# Designing a minibinder against ClpS

The target is the ATP-dependent Clp protease adapter protein ClpS, from Pseudomonadota.

Target sequence: MSDKKAPKTVNKSDTIEKVETKLRPPSMYNVLLHNDDYTPMDFVIDVLQQFFRLDNQKATEVMLNVHYKEVGICGTFSAEIAETKVMQVMNYARQNEHPLRCSMEKES

Starting binder: QKKKRELKLKIFISKDMYVEFYLQDGKYFHEDYDSKGRLLKKPRRFGIKNESEMYIFAEYVQEYLRKELRKARRKQ

All structures and binding outcomes here come from computation, and none has been measured.

Round 1. What does R44T+L65I do to the starting binder? Result: it comes out far behind in the prediction. Binder loop residue Arg44 originally hydrogen-bonds to target Asn35 and the backbone of Asp36 and Thr39, while helix residue Leu65 rests against target Tyr68. Threonine is probably too short to make those bonds, but the variant has no reliable pose, and neither substitution is isolated.

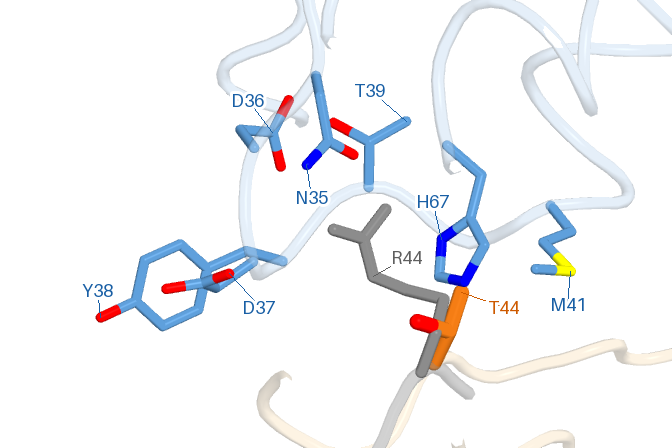
R44T near target Asn35, Asp36 and Thr39, with the old side chain gray, the new one orange and target residues blue. Dashes in these pictures mark polar contacts in a single prediction; the text goes by what most predictions agree on, which may be fewer bonds.

Round 2. How does K41R+G47K+F57D fare? Result: the modelled interaction gets much weaker, with no dependable placement. Phe57, on the binder's helix, normally lies against target Met41, Thr60, Met63 and Leu64. A charged aspartate plausibly suits this largely nonpolar patch poorly, though the loop substitutions may contribute.

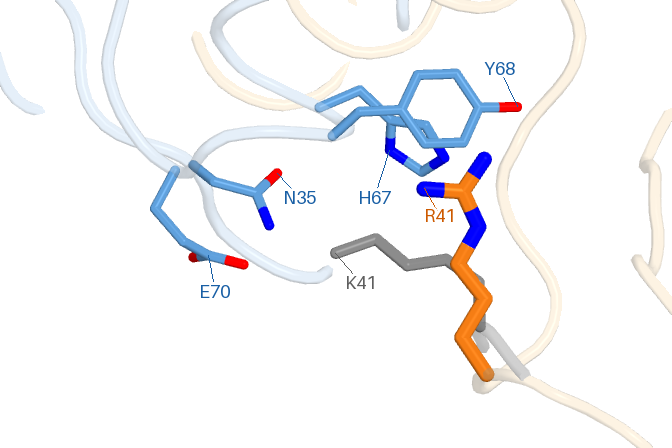
K41R laid onto the earlier pose, beside target His67, Tyr68 and Glu70.

Round 3. What about R44K alone? Result: it is predicted to be neutral and is not kept. Lysine preserves the positive charge and the bonds to target Asn35 and Asp36, and exchanges the Thr39 backbone bond for one to His67, apparently an even trade.

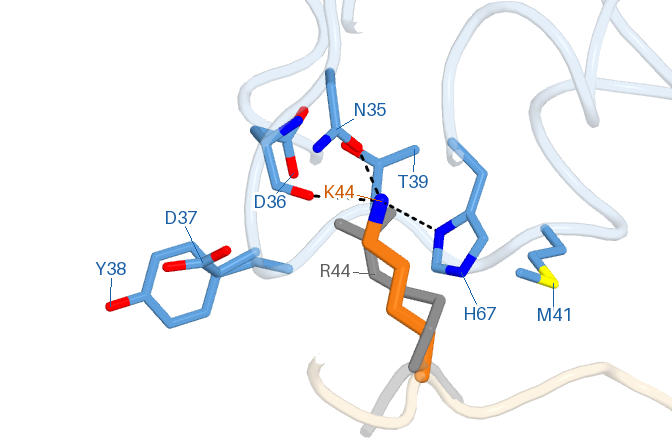
R44K among target Asn35, Asp36, Thr39 and His67.

Round 4. What follows from D32Q+K41R+R45K? Result: the set is predicted to be strongly deleterious, leaving the binder's position uncertain. In the working design, strand residue Asp32 hydrogen-bonds to target Tyr68, Lys41 pairs with target Glu70, and Arg45 bonds backbone to backbone with target Met41. These contacts do not reveal which substitution is responsible.

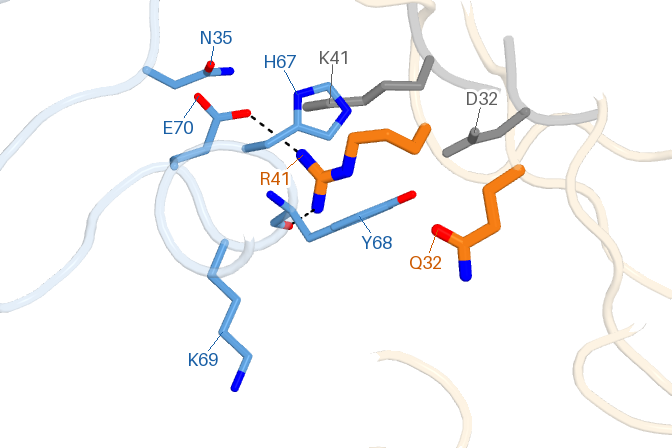
K41R and D32Q with target His67, Tyr68 and Glu70.

Round 5. How does the loop respond to R45N+F46M? Result: the pair comes out ahead in the prediction and enters the working design. Asn45 keeps the backbone bond to target Met41 and adds contact with Pro40. Binder Met46 gives up phenylalanine's packing against target Met41 but makes a backbone bond to Asp42. Meanwhile, binder Phe57 leaves target Met63 and Leu64 and reaches Ile45. A closer-fitting loop may explain the gain.

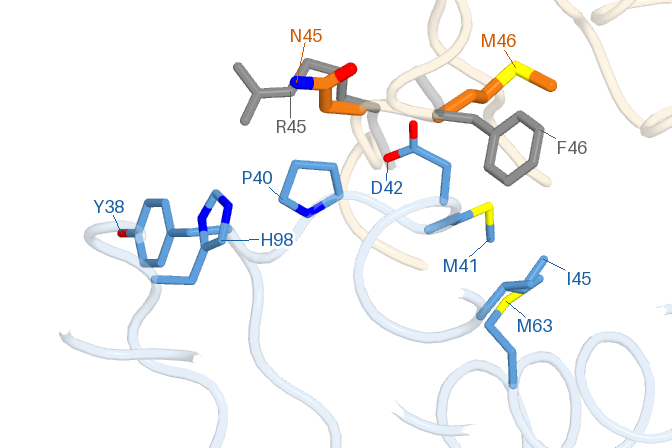
R45N and F46M alongside target Pro40, Met41 and Asp42.

Round 6. Where does D32W+I48E+L65F land? Result: far behind in the prediction, without a trustworthy pose. Binder Asp32 and Leu65 both touch target Tyr68, so larger rings could crowd it. Binder Ile48 only grazes target Asp42, which might repel a glutamate.

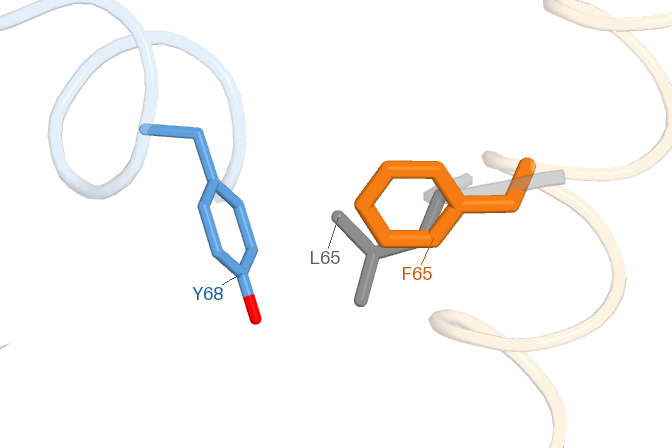
L65F laid onto the earlier pose, next to target Tyr68.

Round 7. What does K41R do by itself? Result: the modelled interaction gets stronger, and Arg41 is carried forward. It still lies against target His67 and Tyr68, but loses lysine's His67 backbone bond and Glu70 salt bridge, so the contacts do not explain the gain. The setbacks in rounds 2 and 4 now look more likely to stem from its companions.

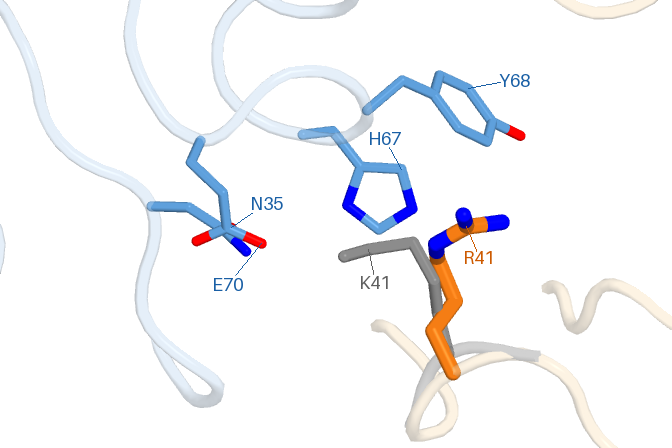
K41R beside target Asn35, His67, Tyr68 and Glu70.

Round 8. How does N45I compare? Result: it is predicted to be deleterious. Isoleucine keeps both the contact with target Pro40 and the backbone bond to Met41. Binder Arg44 gains a bond to target His67 and loses contact with Asp37, leaving no clear cause.

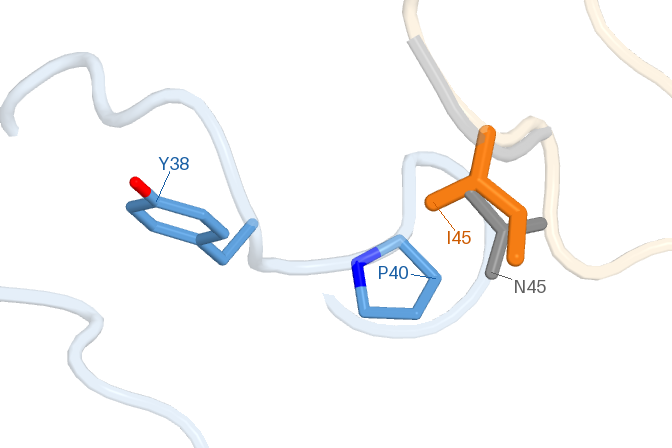
N45I near target Tyr38 and Pro40.

Round 9. What is the effect of Y64F in the helix? Result: it comes out level in the prediction, and Tyr64 stays. Removing the hydroxyl costs a hydrogen bond to target Asn65, but the ring still covers Leu64, Asn65 and Tyr68. Packing therefore seems to be this position's main contribution.

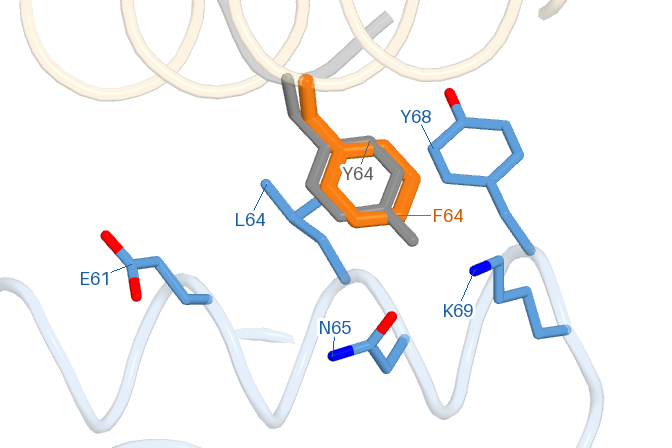
Y64F against target Leu64, Asn65 and Tyr68.

Round 10. And F57Y+Y64F+E68V? Result: the modelled interaction becomes much weaker, and no convincing pose emerges. Valine cannot form binder Glu68's salt bridge with target Lys69, and Tyr57 adds a hydroxyl to a ring that sat by target Asp42 and Ile45. Since Y64F alone is neutral, suspicion falls on these two or on the combination.

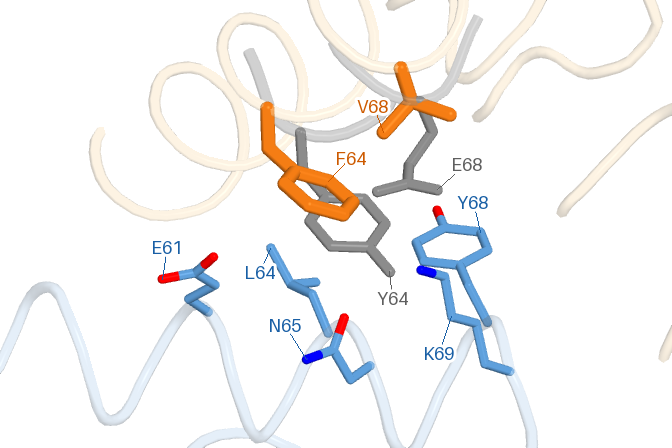
Y64F and E68V laid onto the earlier pose, near target Asn65, Tyr68 and Lys69.

Round 11. What happens with the reversal M46F? Result: it is predicted to be strongly deleterious. Phenylalanine regains contact with target Met41 and keeps the Asp42 backbone bond, while binder Phe57 moves from target Asp42 and Ile45 to Thr60 and Met63. Methionine is favored in this setting, though the contacts do not show why.

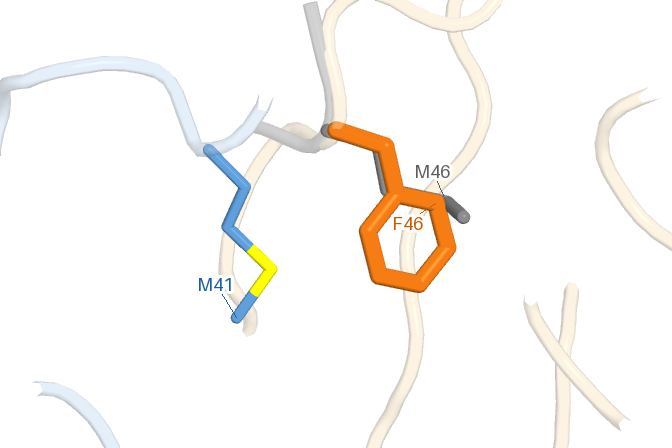
M46F next to target Met41.

Round 12. How does R44K+F57Y+Y60V perform? Result: it falls far behind in the prediction. Lys44 lacks the bond to target Thr39, and Tyr57 hydrogen-bonds to target Asp42. On the helix, little Val60 hardly reaches the surface where Tyr60 lay against target Gln57 and Thr60. Given round 3, the helix substitutions are the likelier cause.

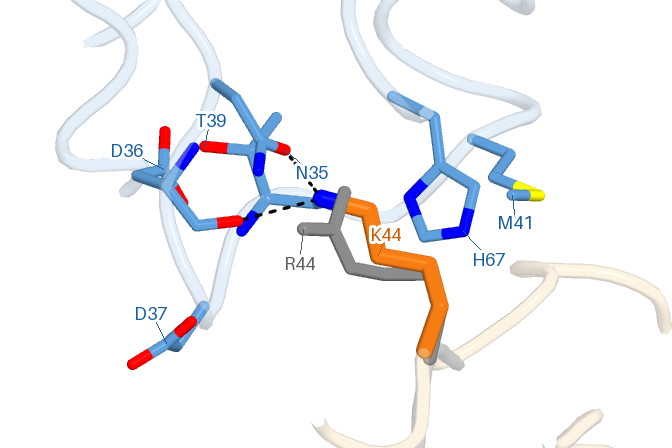
R44K with target Asn35, Asp36, Met41 and His67.

Round 13. What does R44S bring? Result: the modelled interaction gets weaker. Serine loses the bonds to target Asn35, Asp36 and Thr39 and only brushes Met41 and His67, suggesting that this site needs a long side chain.

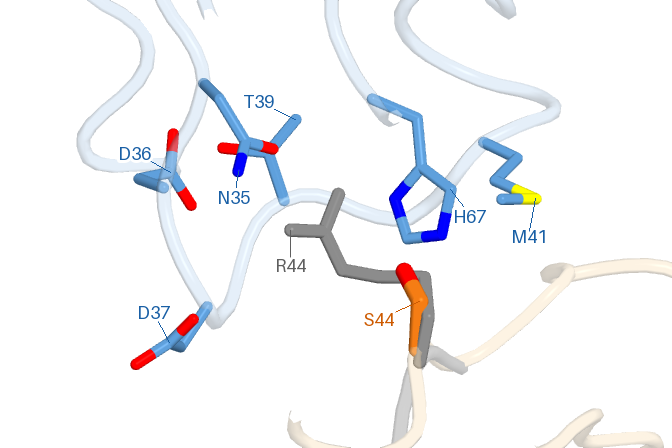
R44S near target Asn35, Asp36 and Thr39.

Round 14. What about R44E? Result: it comes out far behind in the prediction. Arginine's hydrogen bonds disappear, and binder Asn45 lets go of target Pro40 and Met41. A new salt bridge from binder Lys49 to target Asp42 does not compensate. Glutamate is probably repelled by target Asp36, Asp37 and nearby backbone oxygens, which would fit its faring worse than serine.

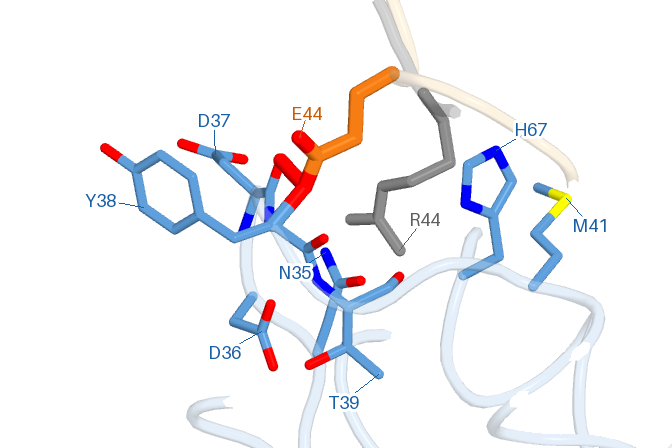
R44E near target Asn35, Asp36 and Asp37.

Round 15. How do N45I+M46F behave together? Result: the pair is predicted to be neutral and is not adopted. The binder shifts, with Ile45 now against target Asp37, Phe46 scarcely touching, and binder His30 meeting target His67 and Tyr68. Each substitution loses ground alone, so the altered pose may be why their effects do not add.

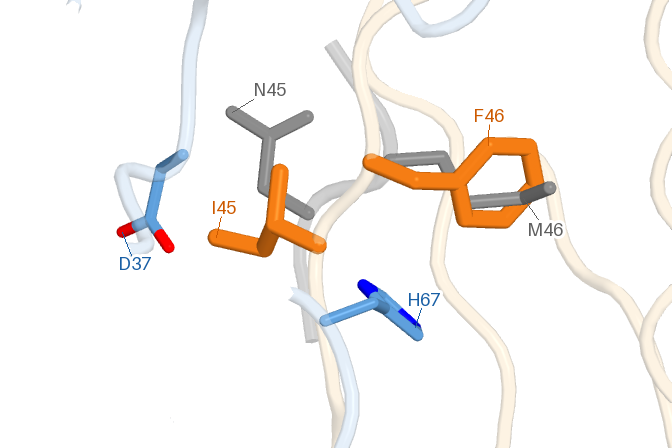
N45I and M46F near target Asp37 and His67, with the old binder laid onto the new pose.

Round 16. What comes of H30I+R44K+Y55R? Result: it is predicted to be beneficial and becomes the working design. Strand residue Ile30 keeps contact with target Met41 but not His67, and Lys44 retains the bonds to target Asn35 and Asp36. Binder Phe57 returns to target Met41 and Met63, while helix position 55 has no consistent contact before or after. Better nonpolar packing around target Met41 is plausible, but no single substitution can take the credit.

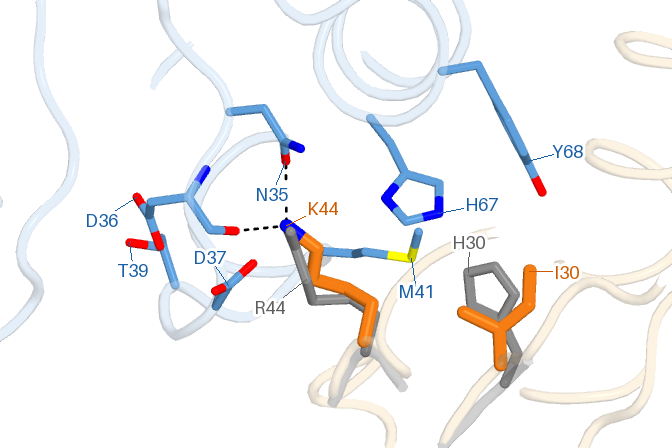
R44K and H30I with target Asn35, Asp36, Met41 and His67.

The best design carries H30I+K41R+R44K+N45 and Met46 from round 5, together with Y55R. It comes out far ahead of the start in the prediction, with a confidently modelled interface.

Final binder: QKKKRELKLKIFISKDMYVEFYLQDGKYFIEDYDSKGRLLRKPKNMGIKNESEMRIFAEYVQEYLRKELRKARRKQ

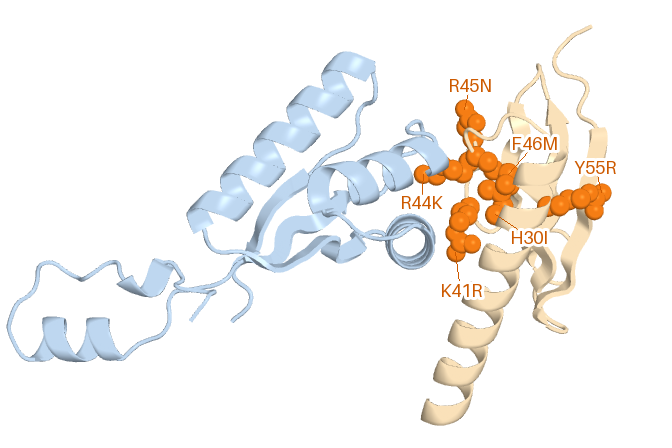
The final complex, with the target pale blue, the binder pale orange and side chains that differ from the start as orange spheres.

So what does ClpS want? The predictions favor a long, positive side chain at binder position 44, arginine or lysine, reaching target Asn35 and the Asp36 backbone. In the same loop they prefer Arg41 against target His67 and Tyr68, and Asn45 and Met46 making backbone bonds to target Met41 and Asp42.

The favored design surrounds target Met41 with nonpolar Ile30 and Phe57, and target Tyr68 with Asp32, Leu65 and an aromatic ring at 64 whose hydroxyl appears optional. Binder Tyr60 covers target Thr60, while binder Lys42, Lys67 and Glu68 form salt bridges with target Asp37, Glu61 and Lys69, respectively.

The predictions disfavor a short or acidic residue at binder position 44, and either Ile45 or Phe46 introduced alone. Charge at 57, bulky rings at 32 and 65, and valine at 60 or 68 also look risky, though that evidence comes only from combined substitutions.